# Side-chain edits to a nanobody against an ArsR family regulator

The target was an ArsR family transcriptional regulator from Planctomycetota, possibly a single domain of it: MTGDSQAGFCARLLRVLADHTRLRVVRMLLDGERRAGEIGRRLGIEKTLLSHHLRVLREAGVVVGRRVGKSVVYSLAPAMRTTAQRAAIDLGCCRLQFDQDGTPAGTSAAKREGTAQ

The starting binder was a nanobody, numbered sequentially along its chain: QVQLVESGGGLVQAGGSLRLSCAASGFTFSDLNIAWYRQAPGKEREWVAAIYVRDGVTRYADSVKGRFTISRDNAKNTVYLQMNSLKPEDTAVYYCNVLPLKTDDPDNNYWGQGTQVTVSA

Backbone model:
Amino acid sequence: MTGDSQAGFCARLLRVLADHTRLRVVRMLLDGERRAGEIGRRLGIEKTLLSHHLRVLREAGVVVGRRVGKSVVYSLAPAMRTTAQRAAIDLGCCRLQFDQDGTPAGTSAAKREGTAQ
Amino acid sequence: QVQLVESGGGLVQAGGSLRLSCAASGFTFSDLNIAWYRQAPGKEREWVAAIYVRDGVTRYADSVKGRFTISRDNAKNTVYLQMNSLKPEDTAVYYCNVLPLKTDDPDNNYWGQGTQVTVSA
């Protein structure tokens, strides 16, 4: 893998995450898996709009869904999580970190491109 | 609509190697994000490795990092999992699946039969 491939991947995922609604969804899922209905209720998002955002996140490989009874439960894709205890999404070349005041911690600090250049 | 077929499992002694294949059909291969999962008897299915096919970017669970390598062959629409330095704890049924699943479609969440990997001491 080249550094160019890693940068392209990171840029693509960052474009997906550069959305107010999708960031809020991802932040919620960092705390654990949630049913789609609960995500909608907690964020105050209309069902059709939420479904759109969940699809975008799914197709980008950021979240995964699984059927549990008549509901769908969403979680962060395992490939996006780190082993660190802090709430972060691993983009490979960088790590997007959220803090408790709602400010994404990883947008300006501790960001690091991959070393495989 | 998406069809993935796993193969390449078998019995191998500890320290040995196997290569698993995940053949994909019915879609644009480069748009896929494909992952390997495994399930040992009595345990929950766990994620092992993933490849974002468009970018060729790979990710691994900590338990297999350095021993397993996921790769793609775009000409054959196939993803491989090369498993080296196998350990008895790697014994499981291995499955591949597409990460961006259509969650309200039962066929999109279908898991195949998988391929058995057995590592003897």
């Amino acid at each position: 893998m080249t550094g160019d491939s890693q940068a392209g991947f990171c840029a693509r995922l960052l474009r997906v995450l550069a959305d107010h609604t999708r960031l809020r969804v991802v932040r919620m899922l960092l705390d654990g898996e949630r049913r789609a209905g609960e995500i909608g209720r907690r964020l105050g998002i209309e069902k059709t709009l939420l479904s759109h955002h969940l699809r975008v996140l799914r197709e980008a490989g950021v979240v995964v869904g699984r059927r549990v009874g008549k509901s769908v439960v969403y979680s962060l894709a395992p490939a996006m999580r780190t082993t660190a205890q802090r709430a972060a999404i691993d983009l490979g070349c960088c790590r997007l970190q959220f803090d408790q005041d709602g400010t994404p911690a990883g947008t300006s600090a501790a960001k690091r491109e991959g070393t495989a250049q | 609509q998406v069809q993935l077929v796993e193969s390449g499992g078998g019995l191998v002694q500890a320290g040995g190697s196997l290569r698993l294949s995940c053949a994909a059909s019915g879609f644009t291969f480069s748009d896929l994000n494909i992952a390997w999962y495994r399930q040992a008897p009595g345990k929950e299915r766990e994620w092992v490795a993933a490849i974002y096919v468009r970018d060729g970017v790979t990710r691994y669970a900590d338990s297999v990092k350095g021993r397993f390598t996921i790769s793609r062959d775009n000409a054959k629409n196939t993803v491989y999992l090369q498993m080296n330095s196998l350990k008895p704890e790697d014994t499981a049924v291995y499955y591949c699946n597409v990460l961006p699943l259509k969650t309200d479609d039962p066929d999109n969440n279908y898991w195949g039969q998988g391929t058995q990997v057995t590592v003897s001491a």

Every structure and binding effect described here was predicted, and none was measured.

The starting interface centred on the binder's CDR2. Its Y52 lay against target F9, G61, A79 and M80, while its D55 and V57 covered the target's N-terminal helix around Q6, F9 and R12. Binder R59 reached the target backbone at A79, D90 and L91. Outside CDR2, framework W47 rested on target P78 and A79, and N33 of CDR1 hydrogen-bonded to the backbone of target E59.

## P100I

The first candidate replaced CDR3 P100, which only grazed target E59, with isoleucine. Following P100I, the complex was predicted to show severely impaired binding, and the edit was dropped. No reliable pose emerged. With so little contact to lose, the proline may have mattered for the shape of the loop.

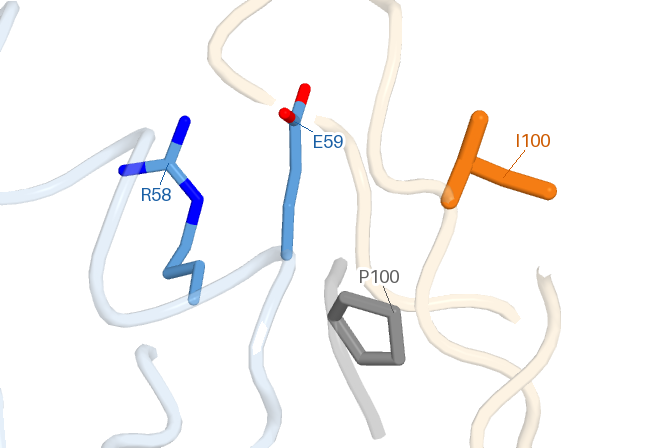
P100I overlaid on the earlier pose near target R58 and E59, with the old side chain gray, the new one orange and target residues blue. Dashes in these pictures mark polar contacts in a single prediction; the text follows the consensus of the predictions, so the two can differ.

## Y52R, V57A, R59K and P106V

Three of these edits fell in CDR2, where Y52 and V57 shared target F9 and R59 bonded to the target backbone. The fourth replaced CDR3 P106, which brushed target R67. With all four engineered in, the binder was expected to be a much looser partner, and the starting design was retained. The candidate could not be placed with confidence. Stripping cover from F9 was a plausible cause, though no single edit could be blamed.

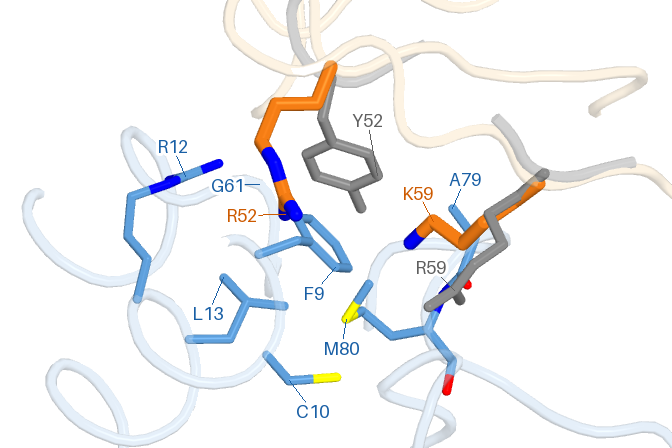
Y52R and R59K overlaid on the earlier pose, with target residues including F9, R12, A79 and M80.

## D55T

In CDR2, D55 lay against target F9 and formed a salt bridge with target R12. All told, the D55T variant bound far more weakly in the prediction and was set aside. It had no dependable pose. Threonine probably gave up the charge pairing while being too small to offer useful packing in exchange.

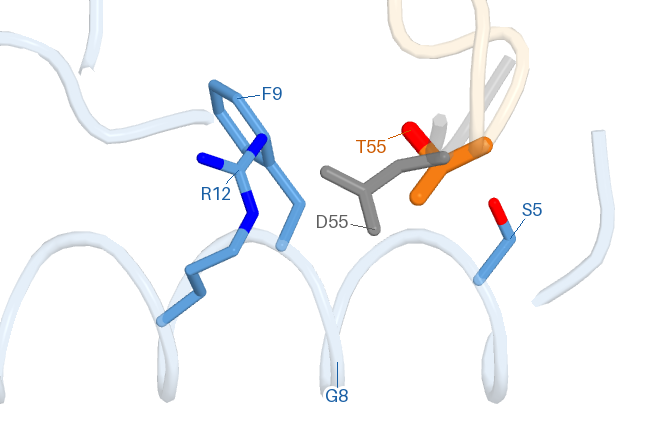
D55T overlaid on the earlier pose beside target F9 and R12.

## Y52H, R59I, L99P and P100D

This candidate altered the CDR2 contacts Y52 and R59 together with CDR3 L99 and P100, which lightly touched the target around R58, E59 and V64. Following these edits, the modelled complex showed impaired binding, and none was kept. The nanobody adopted a different pose: its H52 met target D19 and H53, its I59 met target E46, T48 and L49, and its P99 met target G44 and I45. Together, the edits apparently spoiled the fit to the original site.

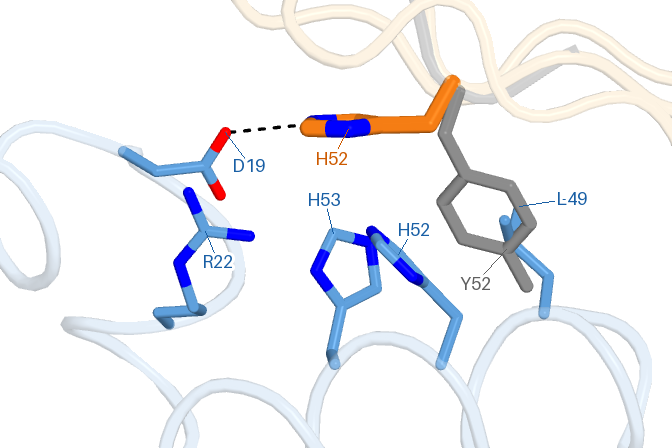
Y52H, with the old binder overlaid on the new pose, near target D19, L49 and H53.

## D55W

Here tryptophan replaced the CDR2 aspartate that touched target F9 and paired with target R12. With D55W engineered in, the target was predicted to find the binder a tighter partner, and this became the best design so far. W55 packed against both F9 and R12, and framework D62 gained contact with target T83. The salt bridge was therefore dispensable. Unlike threonine, a broad indole ring could presumably compensate by covering the phenyl ring and the long arginine side chain.

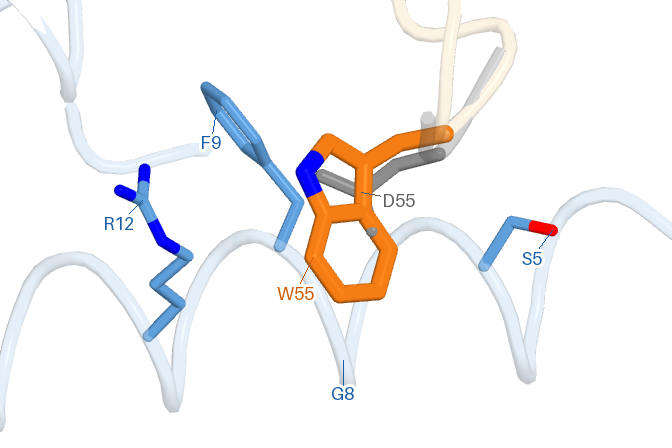
D55W beside target S5, G8, F9 and R12.

## P106R

In the D55W design, CDR3 P106 rested on target R58 and V72. The P106R variant was computed to bind much more weakly and was discarded. R106 found no stable contact, and the pose shifted. Binder P100 now reached target R58, but Y52 left target G61 and D107 left target R66. Losing a rigid proline and bringing positive charge to an arginine-rich surface could both have contributed.

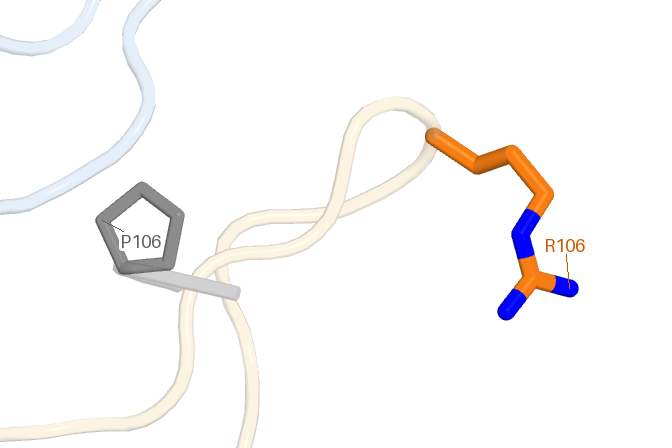
P106R, with the old binder overlaid on the new pose and no target residues drawn.

## K102R

CDR3 K102 made only glancing contact with target E59. Following K102R, predicted binding was greatly impaired, so the lysine stayed. R102 held no lasting contact, and binder D107 lost its packing on target R66. These modest changes did not explain so large a penalty for an edit that conserved charge.

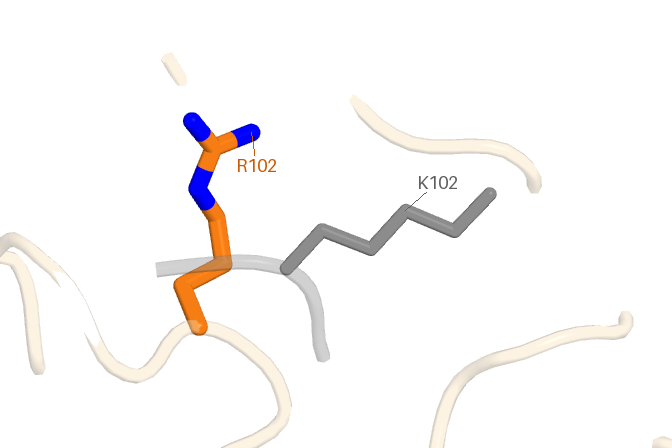
K102R, with the old binder overlaid on the new pose and no target residues drawn.

## Y52T, L101I, K102R and D105R

This candidate combined replacement of the Y52 ring with edits in CDR3, where L101 packed on target E59, K102 brushed it, and D105 skimmed target R58 and R67. The result was expected to be a far looser partner and was not pursued. No credible pose was found. K102R had been damaging alone, and a smaller residue 52 and a charge reversal near target arginines may have added to the harm.

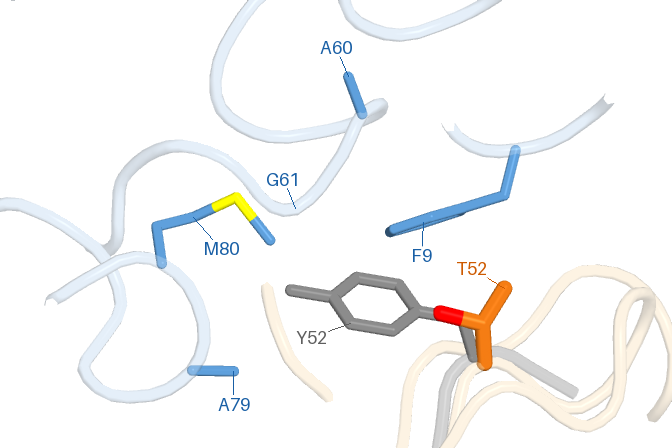
Y52T overlaid on the earlier pose near target F9, G61, A79 and M80.

## D31N, N33L, L99H and N108L

In the best design so far, CDR1 D31 and N33 and CDR3 N108 had no persistent target contact, while L99 just reached target V64. All told, the variant with these four edits was predicted to bind more strongly, and all were carried forward. H99 packed on target V64 and L33 lightly touched target G61 and A77, while N31 and L108 remained unengaged. A closer fit around V64 and G61 was a reasonable explanation, but the credit could not be divided.

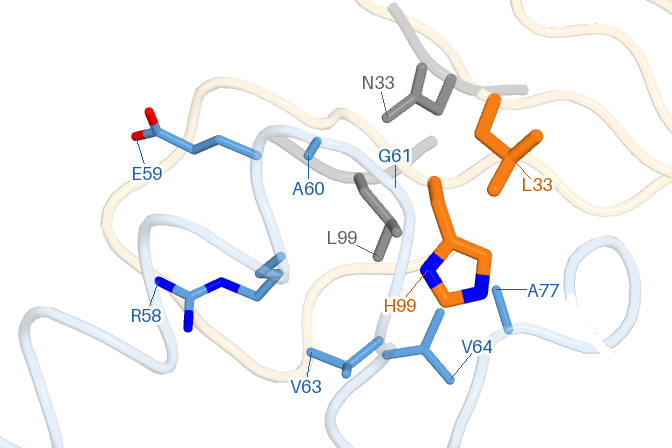
L99H and N33L near target G61, V63, V64 and A77.

## L101F

CDR3 L101 now lay against target E59 and G61. Following L101F, the modelled complex showed sharply impaired binding, and leucine was retained. F101 touched G61 but no longer E59, and binder R59 exchanged its hydrogen bond to target L91 for a salt bridge with target D90. The rigid ring probably fitted poorly against this helix end.

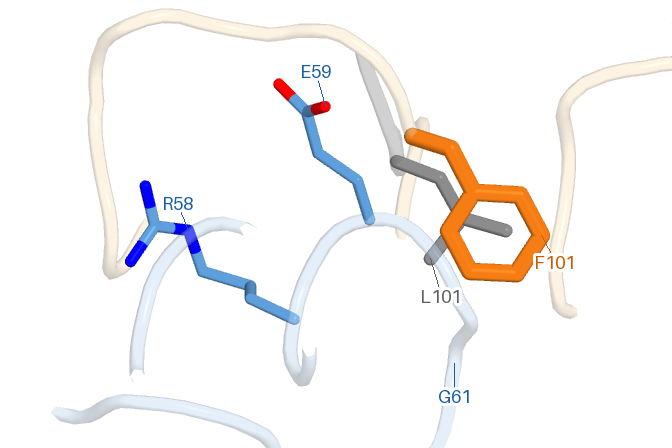
L101F beside target R58, E59 and G61.

## L101M

The same leucine, on target E59 and G61, was next changed to methionine. The target was expected to find this an essentially unchanged partner, and the edit was not adopted. M101 packed on target E59 and A60. A flexible aliphatic chain seemed able to follow the surface where phenylalanine could not.

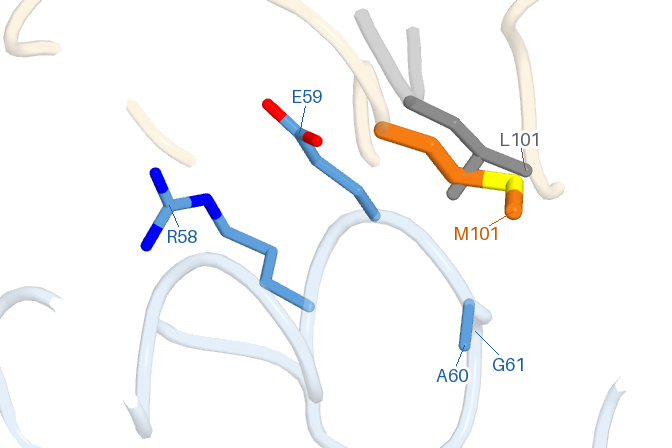
L101M beside target E59, A60 and G61.

## R59W

At this stage, CDR2 R59 packed on target A79 and hydrogen-bonded to the backbone of target L91. The R59W variant bound more weakly in the prediction and was rejected. W59 spread across target F9, A79, D90, L91 and G92 and bonded to the D90 backbone. However, binder Y52 lost its hold on target G61 and A79, suggesting that the added bulk displaced a more valuable neighbour.

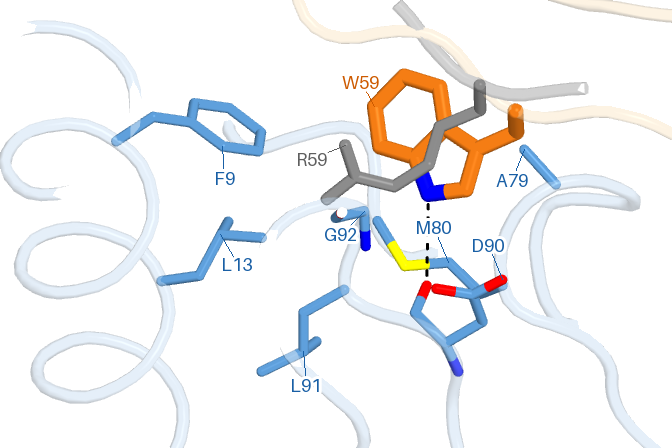
R59W among target F9, A79, D90, L91 and G92.

## Y52N

Y52 of CDR2 contacted target F9, G61, A79 and M80 and hydrogen-bonded to the G61 backbone. Following Y52N, predicted binding was impaired, and tyrosine was kept. N52 merely grazed F9. Binder R59 gained contacts with target D90 and G92, while D107 lost its salt bridge to target R67. Asparagine evidently lacked the area and reach to fill the tyrosine's place.

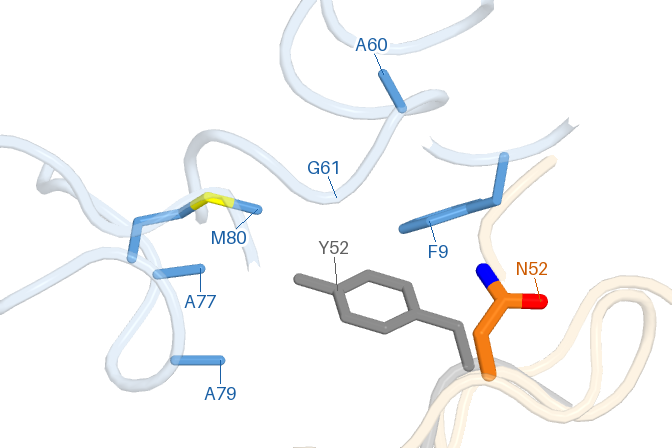
Y52N near target F9, G61, A79 and M80.

## R59S

Serine was substituted for the CDR2 arginine that touched target A79 and the L91 backbone. This binder was computed to be much the same partner as before, so the best design so far stood. S59 still touched A79 but lacked the hydrogen bond. That bond apparently contributed little, and a small residue was easier to accommodate than tryptophan.

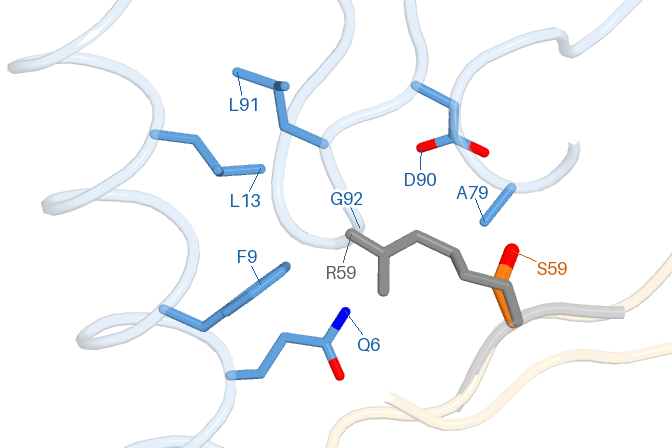
R59S near target A79, D90 and L91.

## T58N

CDR2 T58 had no regular contact with the target. All told, the T58N variant was predicted to bind about as well, and it was not taken forward. N58 was likewise unengaged. In the framework, Y37 gained packing on target P78, D62 lost a hydrogen bond to target T83, and K65 approached the like-charged target R95. These changes may have offset one another.

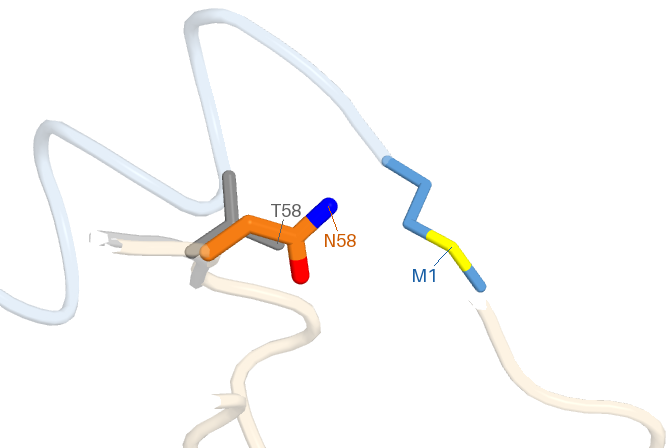
T58N with target M1.

## L108N

This edit returned CDR3 L108, which had no settled target contact, to the original asparagine. Following L108N, the modelled complex showed improved binding, and the candidate became the best design so far. N108 packed on target R58 and hydrogen-bonded to the backbone of target G65, partly through its own main chain. Binder Y37 and N109 gained contact with target P78 and R66, respectively, although P106 left target R58 and D107 lost its salt bridge to target R67.

A polar amide probably suited the exposed strand backbone better than leucine did. Because N108 had been unengaged earlier, its contacts seemed to depend on the accompanying edits, D31N, N33L and L99H.

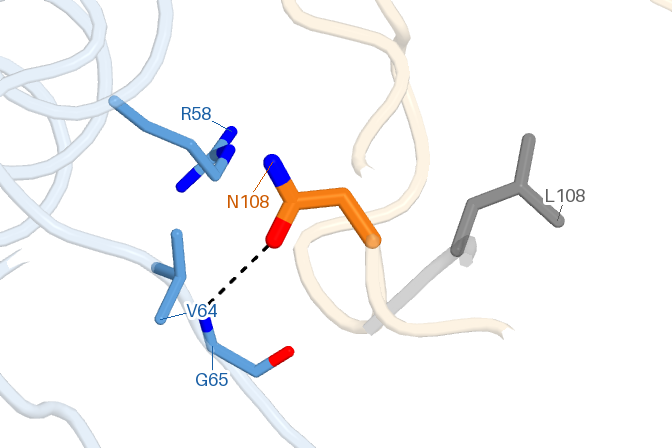
L108N beside target R58, V64 and G65.

## L33V

CDR1 L33 lightly touched target G61 and A77. With L33V engineered in, the binder was expected to be a looser partner, and leucine was retained. V33 made no consistent contact. Binder P106 regained target R58, but Y37, L101 and N108 lost their packing on target P78, G61 and R58, respectively. The longer leucine may have helped seat these neighbours.

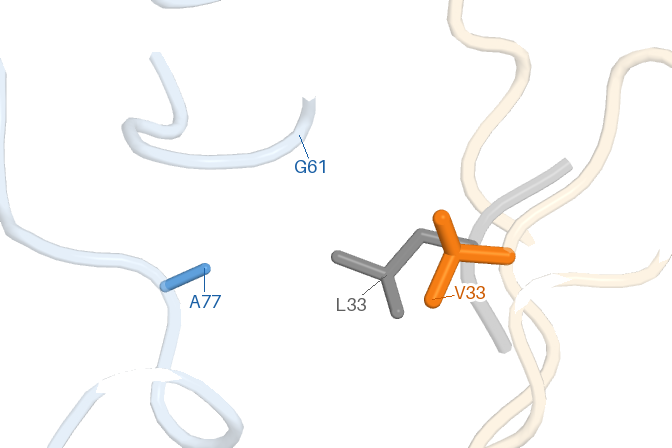
L33V near target G61 and A77.

## What the target wants from a binder

The best design overall carried D31N, N33L, D55W and L99H, with position 108 restored to asparagine: QVQLVESGGGLVQAGGSLRLSCAASGFTFSNLLIAWYRQAPGKEREWVAAIYVRWGVTRYADSVKGRFTISRDNAKNTVYLQMNSLKPEDTAVYYCNVHPLKTDDPDNNYWGQGTQVTVSA

It was predicted to bind far better than the starting design, through a confidently modelled interface.

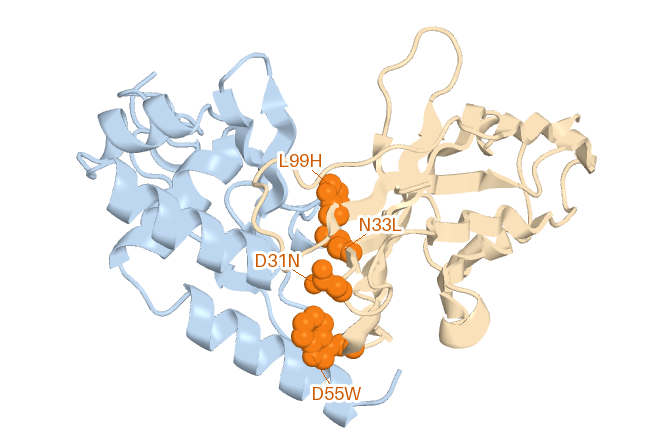
The whole final complex, with the target pale blue, the binder pale orange and side chains that differ from the start as orange spheres.

The predictions favored aromatic cover around target F9. Binder Y52 joined that residue to the G61, A79 and M80 surface, W55 covered F9 and R12, and V57 lay on Q6 and F9. Framework Y37 and W47 added packing on target P78. At binder position 59, arginine or serine sufficed.

Along CDR3, the favored design placed H99 on target V64, a leucine or methionine at 101 against target E59, and N108 on the target G65 backbone. Binder D104 and D105 paired with target R55 and R67, although neither pairing was tested in isolation.

The predictions argued against small polar residues at binder positions 52 and 55, tryptophan at 59, phenylalanine at 101 and valine at 33. They also favored keeping P100 and P106 and avoiding arginine at 102 or 106, since even lightly contacting CDR3 residues could be costly to change.